A glutamate on a helix sits in the middle of this binding site, within reach of both chains of an antibody Fv. It belongs to the target, a bacterial cold-shock protein. All structures and binding outcomes here are computed predictions, and none comes from an experiment.

Target: MITGTVKFFNADKGYGFITPESGGGDAFVHISAVERAGMSTLNKDQRVSYEMETDRRGKTSAVNLQAA

Starting design: VH: QVQLVQSGAEVKKPGASVKVSCKASGYTSTYRLFHWVRQAPGQGLEWMGYINLNDGVTKYNEKFKGKATMTSDTSASTAYMELSSLRSDDTAVYYCARLSPSAIGFDYWGQGTTVTVSS VL: DIVMTQSPSTLSASVGDRVTITCKASQSIDEFLAWYQQKPGKAPKLLISDADTLASGVPSRFSGSGSGTEFTLTISSLQPDDFATYFCQQSFTGTKTFGQGTKLEIK

Backbone model:
């Protein structure tokens, strides 16, 4: 599990970014991961834990979100 | 085994309101978002919105704002949807459903509640 | 809202046939698409998630493909149990939308 802070999230467009505490590049998060976690949205500066998943197209995103 | 059990069929006159319930059983700690989907007779599926049982936060499809009001009772693991100012074109089957925790799509559906609006 | 357009609206086929149903999105939805089967009087049943992944318990004769704006559901050899209505559904945005449905009838 990685811990990060939500940079922004736009529920209408269906995506946002999380800045990891460990440094490195921001993590893309799609609304489907937020919904799977039982959350309605993410808020700017919200602290979350997550895992990174790479899909079959080589795109990475945050999944398995939890409150941190 | 997760189950979504809905309240029974309703027959209403135009202008009345109706409240449909959806109770989750089998587990409750991770089951937070209850989605509502309607299907008019012989028609397709329309997503209506959801309610988060933990905090009561809702999201509505714009088409149903003012028609539908979603509420919840977290201690009973139950979501409600009230339809107001009923018209004949509100006649439909109303489903509650759960998004899969691991995939795209609704993996559990209630049995549906038929609401018939006739004079 | 993202419009999901299915074709054909009705398809007549025989047991053993290979059939393909198409779903088009009005904008790219990447792989955020599901397919459902619905029989009369029953709730929809999830068949395919993430455009190409079979849901649990779904026979391997069902398959999905596509990404972006165009998606297909294929049944490689129709069985009697497969005559139903099929829906696609996008989950790319917060507002979920379904295709209008494809009714698969016995010829």

Numbering is sequential along each chain, not by an antibody scheme. Binder residues are marked heavy or light, and the rest are the target's.

In the starting model that glutamate, E35, forms a salt bridge with light K96 and lies against heavy L33. Heavy R32, Y50, N52 and V57 meet the target stretch from A37 to S40, and heavy K59 pairs with D12. Light F32 and F92 rest on H30, while light D50, D52 and E31 pair with R36, R56 and R57, respectively.

## Variant 1

Light K96R is predicted to be deleterious. The lysine, in CDR-L3, pairs with E35. Arginine keeps the charge on a bulkier tip, but the variant cannot be placed reliably, so contacts do not explain the loss.

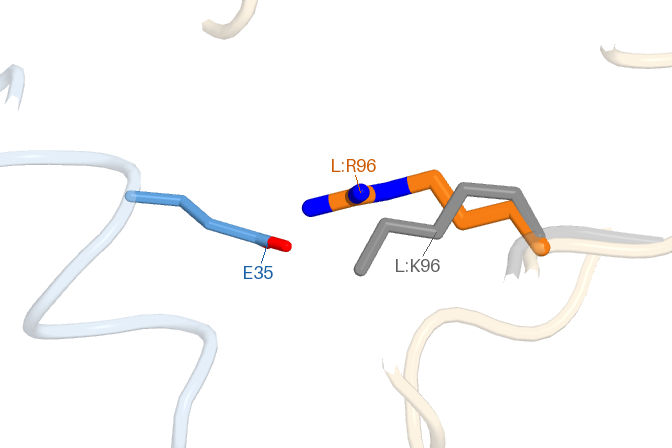
Light K96R overlaid on the earlier pose near E35, with the old side chain gray, the new one orange and target residues blue. Throughout, dashed lines are the polar contacts of just the one model drawn; the description keeps to bonds found in a majority of the models.

## Variant 2

Heavy Y31Q is predicted to be neutral and is not kept. The CDR-H1 tyrosine has no stable contact, and glutamine only grazes E35, R36 and G38. Heavy Y50 loses its hydrogen bond to the S40 backbone and light D50 its bridge to R36, at no evident cost.

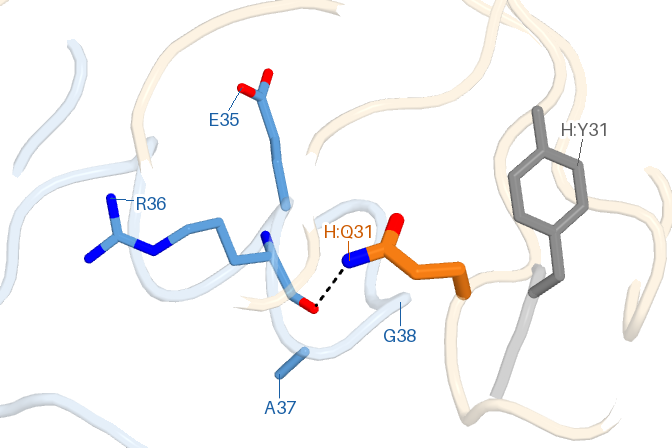
Heavy Y31Q with target E35, R36, A37 and G38.

## Variant 3

Light D52Y/F92L leaves predicted binding about the same, so the starting design stays. Light Y52 leans on R56 where aspartate formed a salt bridge, and light E31 picks up that pairing, perhaps compensating. Light L92 gives up the ring's packing on H30 but retains the backbone hydrogen bond.

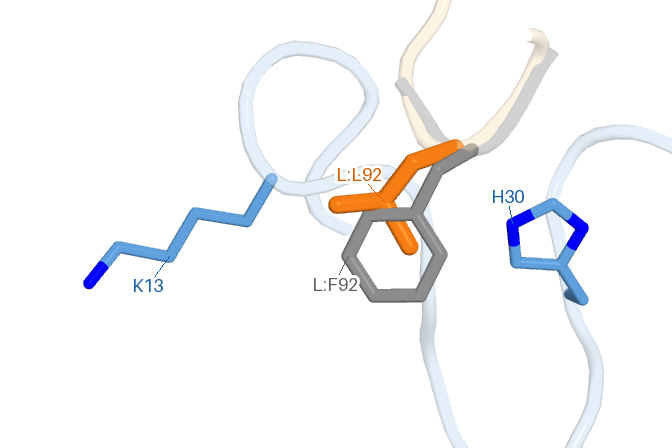
Light F92L with target K13 and H30.

## Variant 4

Heavy L33Y/S102G brings a large predicted loss. Heavy L33 rests on E35 beforehand, while heavy S102, in CDR-H3, scarcely reaches R36. The variant has no dependable pose, and the effect of a larger, polar ring cannot be separated from that of a flexible glycine.

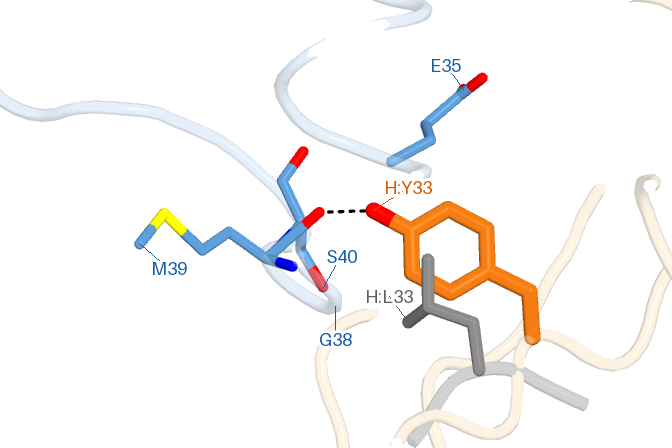
Heavy L33Y with target E35, G38, M39 and S40.

## Variant 5

Light G94A is predicted to stabilize the complex and becomes the best design so far. Glycine only brushes A11, I31 and E35. Alanine settles against A11 and bonds to it backbone to backbone, while neighboring light T93 gains contact with D12. The methyl group probably adds packing while steadying CDR-L3.

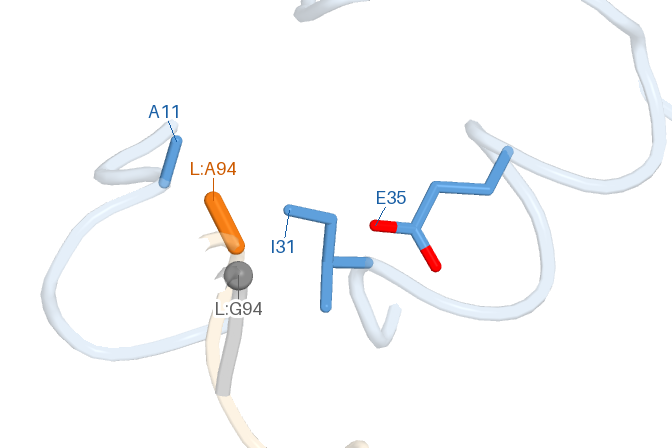
Light G94A with target A11, I31 and E35.

## Variant 6

Heavy Y31F/S102P is expected to hurt badly. In the best design so far, heavy Y31 lies against G38 and heavy S102 skims R36. One mutation removes a hydroxyl and the other restricts the backbone, but with no trustworthy pose the cause stays open.

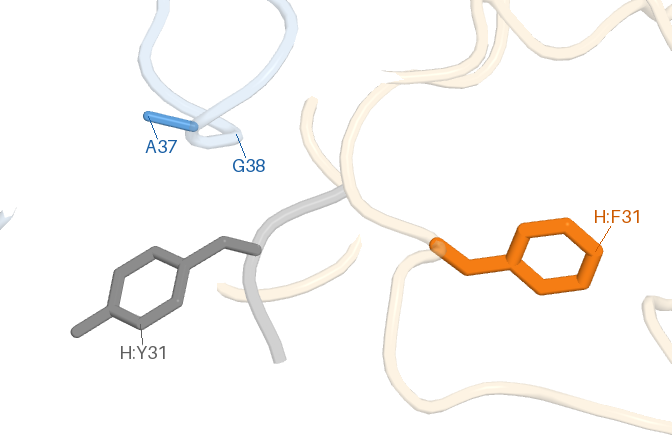
Heavy Y31F overlaid on the earlier pose, with target A37 and G38.

## Variant 7

Heavy K59H with light F32T/T93Y is predicted to be strongly deleterious. All the replaced residues touch the target: heavy K59 pairs with D12, light F32 covers H30 and S32, and light T93 meets D12 and K13. Lost charge, lost packing or crowding could each matter, but the new pose is too uncertain to tell.

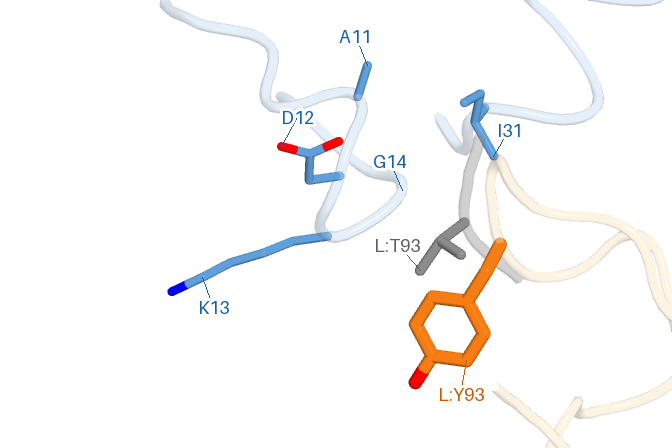
Light T93Y with target A11, D12, K13, G14 and I31.

## Variant 8

Heavy Y31Q/L33F gives a large predicted gain, and both mutations join light G94A. Where leucine met only E35, heavy F33 spreads across E35, G38, M39 and S40. Heavy Q31 makes only glancing contacts in place of tyrosine's packing on G38. In CDR-H2, heavy N54 gains a hydrogen bond to the G38 backbone, and heavy D55 to S40.

The broad ring is the likelier contributor, since heavy Y31Q alone is neutral in the starting design, but heavy L33F is not tested separately.

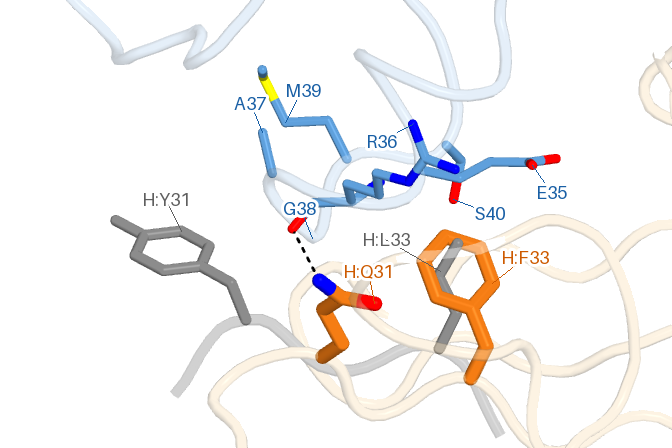
Heavy Y31Q/L33F with the target stretch from E35 to S40.

## Variant 9

Light T93R is predicted to destabilize the complex. Arginine keeps threonine's contact with D12 and K13 and adds a hydrogen bond to the D12 backbone, while light-chain salt bridges to target R57 and K59 rearrange. That shift, or a positive charge beside K13, may outweigh the new bond.

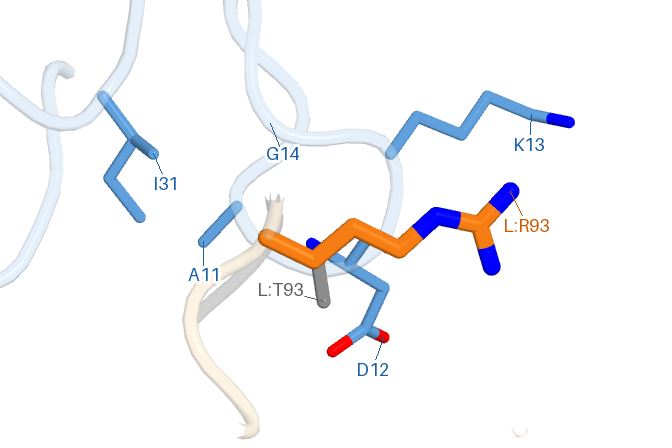
Light T93R with target A11, D12, K13, G14 and I31.

## Variant 10

For heavy N54Y with light F32A/A51F, the predicted loss is large. Heavy Y54 forfeits the bond to the G38 backbone, light A32 no longer reaches H30, and light F51 adds only a faint touch on R56. Heavy D55 also lets go of S40, so the damage plausibly involves both chains.

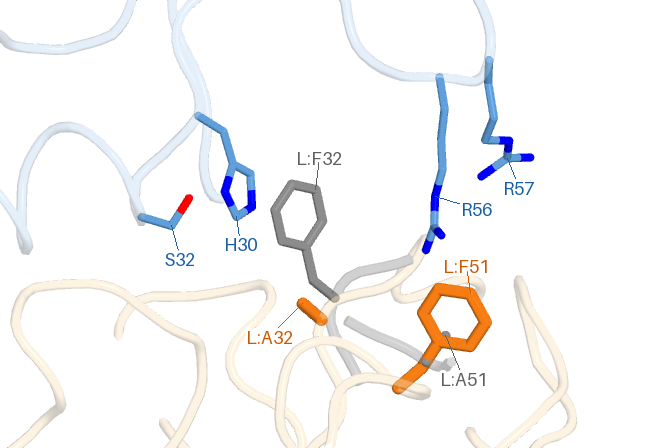
Light F32A/A51F with target H30, S32, R56 and R57.

## Variant 11

Heavy F33T/S102Q is predicted to be highly destabilizing. Threonine just reaches S40, leaving the rest of the phenylalanine's patch uncovered, and heavy D55 loses its bond to S40. Heavy Q102 is as marginal at R36 as serine. The missing ring is the likelier cause, though it is not isolated.

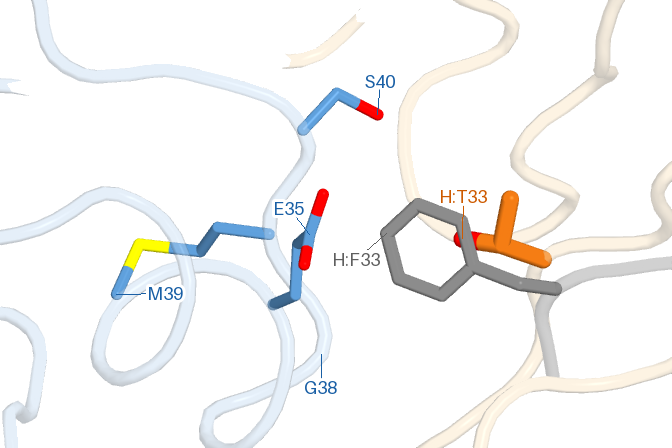
Heavy F33T with target E35, G38, M39 and S40.

## Variant 12

Light K96R, made on the best design so far, is predicted to be neutral and is set aside. Arginine preserves the salt bridge with E35, though heavy F33 slips off M39. The contrast with variant 1 suggests that this swap depends on the surrounding interface.

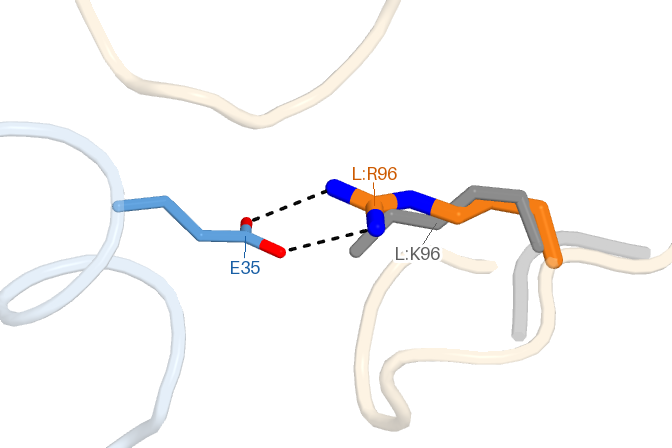
Light K96R with target E35.

## Variant 13

Heavy N54S/S102D with light F92H yields no clear predicted change. Heavy S54 drops the bond to the G38 backbone, and heavy D102 stays at the fringe of R36 despite its opposite charge. Light H92 keeps the backbone bond to H30 and exchanges packing for further hydrogen bonding. Gains and losses may cancel.

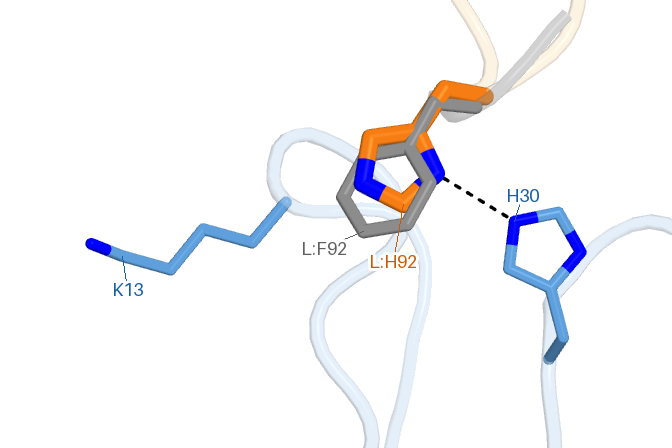
Light F92H with target K13 and H30.

## Variant 14

Light F92Q is expected neither to help nor to hurt, and phenylalanine stays. Glutamine also replaces packing on H30 with a hydrogen bond. The backbone bond survives every substitution tried here, which may explain the position's tolerance.

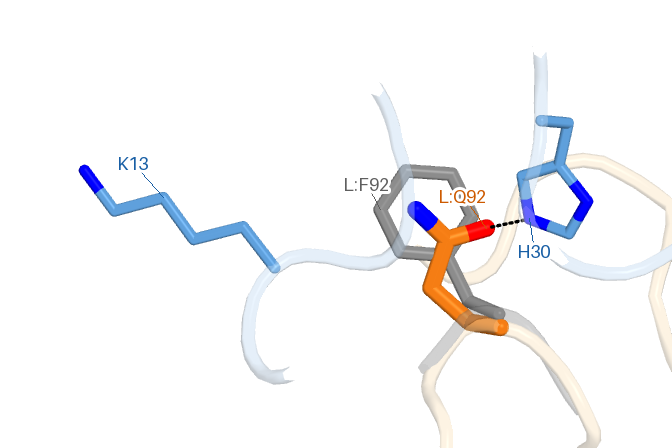
Light F92Q with target K13 and H30.

## Variant 15

Heavy Q31Y/D55T/S102Y produces a large predicted loss. Heavy Y31 presses on E35 and R36 more than glutamine does, and heavy Y102 remains peripheral. Heavy T55 loses the bond to S40, however, while heavy N52 and N54 lose theirs to S40 and G38. This loosening of CDR-H2 probably outweighs the added packing.

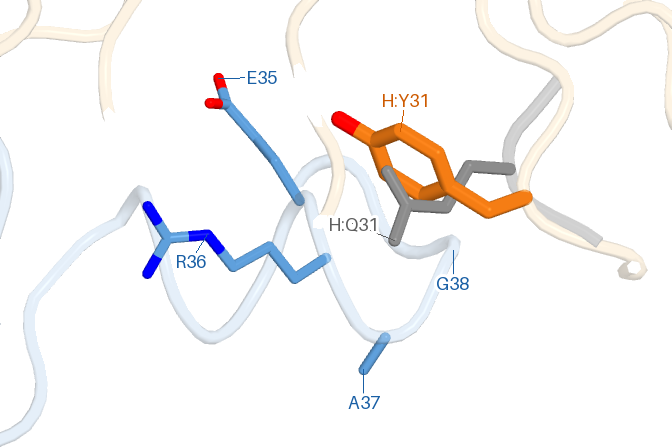
Heavy Q31Y with target E35, R36, A37 and G38.

## Variant 16

Heavy Q31L/Y50A/S100Y is expected to hurt severely. Alanine removes the ring that heavy Y50 lays against S40, and heavy L31 and Y100 lose even their predecessors' faint contacts. The bonds from heavy N54 and D55 to G38 and S40 also disappear, again suggesting a poorer fit to this loop.

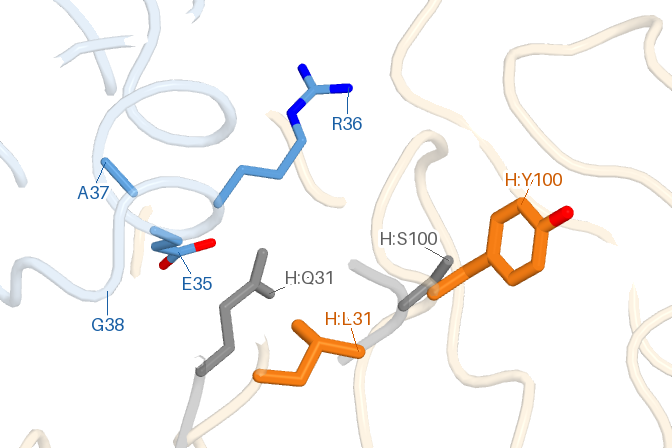
Heavy Q31L/S100Y with target E35, R36, A37 and G38.

## Variant 17

Heavy R32P/D55E with light F32H is predicted to be beneficial, and all three mutations carry forward. Heavy R32 has no lasting contact by this stage, whereas proline sits against G38, and adjacent heavy Q31 now bonds to the E35 backbone. Heavy E55 keeps the bond to S40 and, probably through its extra length, also bonds to that residue's backbone and touches M39. Light H32 rests on H30 as phenylalanine does.

The predicted gain comes despite heavy N54 releasing G38 and heavy V57 leaving S40, and no single mutation can be credited.

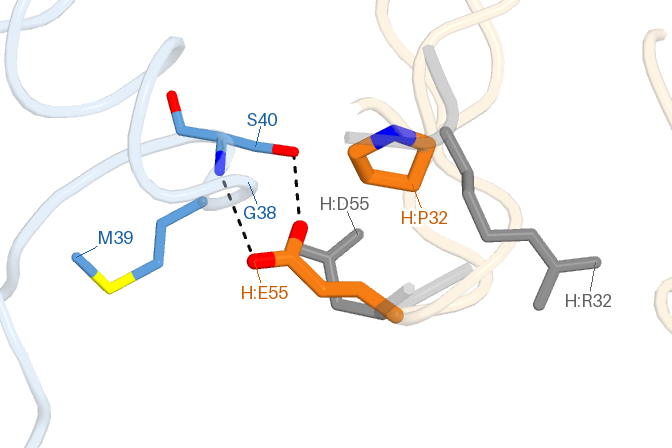
Heavy R32P/D55E with target G38, M39 and S40.

## Variant 18

Heavy A103T with light K96R is predicted to make little difference and is not adopted. Threonine, like alanine, hardly reaches R36, and arginine maintains lysine's pairing with E35.

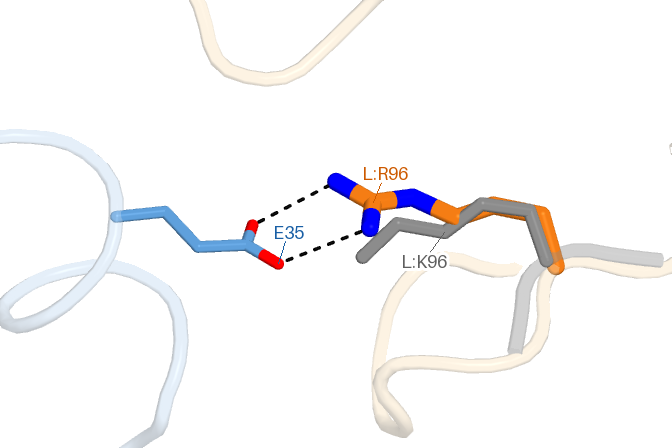
Light K96R beside target E35.

## The resulting design

Variant 17 is the best overall, with a large predicted gain over the start and a confidently modelled interface. It carries heavy Y31Q/R32P/L33F/D55E and light F32H/G94A.

Final design: VH: QVQLVQSGAEVKKPGASVKVSCKASGYTSTQPFFHWVRQAPGQGLEWMGYINLNEGVTKYNEKFKGKATMTSDTSASTAYMELSSLRSDDTAVYYCARLSPSAIGFDYWGQGTTVTVSS VL: DIVMTQSPSTLSASVGDRVTITCKASQSIDEHLAWYQQKPGKAPKLLISDADTLASGVPSRFSGSGSGTEFTLTISSLQPDDFATYFCQQSFTATKTFGQGTKLEIK

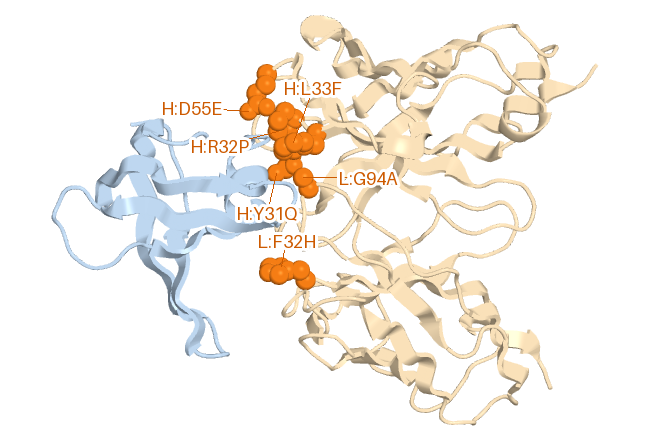
The final complex, with the target pale blue, the binder pale orange and side chains that differ from the start as orange spheres.

## What this target wants

The predictions favor close coverage of E35 and the G38 to S40 loop. Phenylalanine suits heavy 33, spanning that whole patch, with proline at heavy 32 against G38 and tyrosine at heavy 50 against S40. Around them, polar heavy Q31, N52 and E55 hydrogen bond to the target's backbone.

On the light chain, the models favor alanine over glycine at 94 against A11, a ring at 32 against H30, and a positive charge at 96 for E35, where arginine offers nothing over lysine. Light 92 bonds through its backbone and tolerates several side chains. Charges are also matched further out, with heavy K59 facing D12 and acidic light D30, E31 and D52 facing the basic patch of target R56, R57 and K59.

The predictions disfavor arginine at light 93 and combinations that pull CDR-H2 away from S40, remove the ring at light 32, or put tyrosine or threonine at heavy 33. No variant altering heavy 102 brings a predicted gain, and most bring large losses. Apart from light T93R, these warnings rest on mutations made together, so they are less certain for any one position.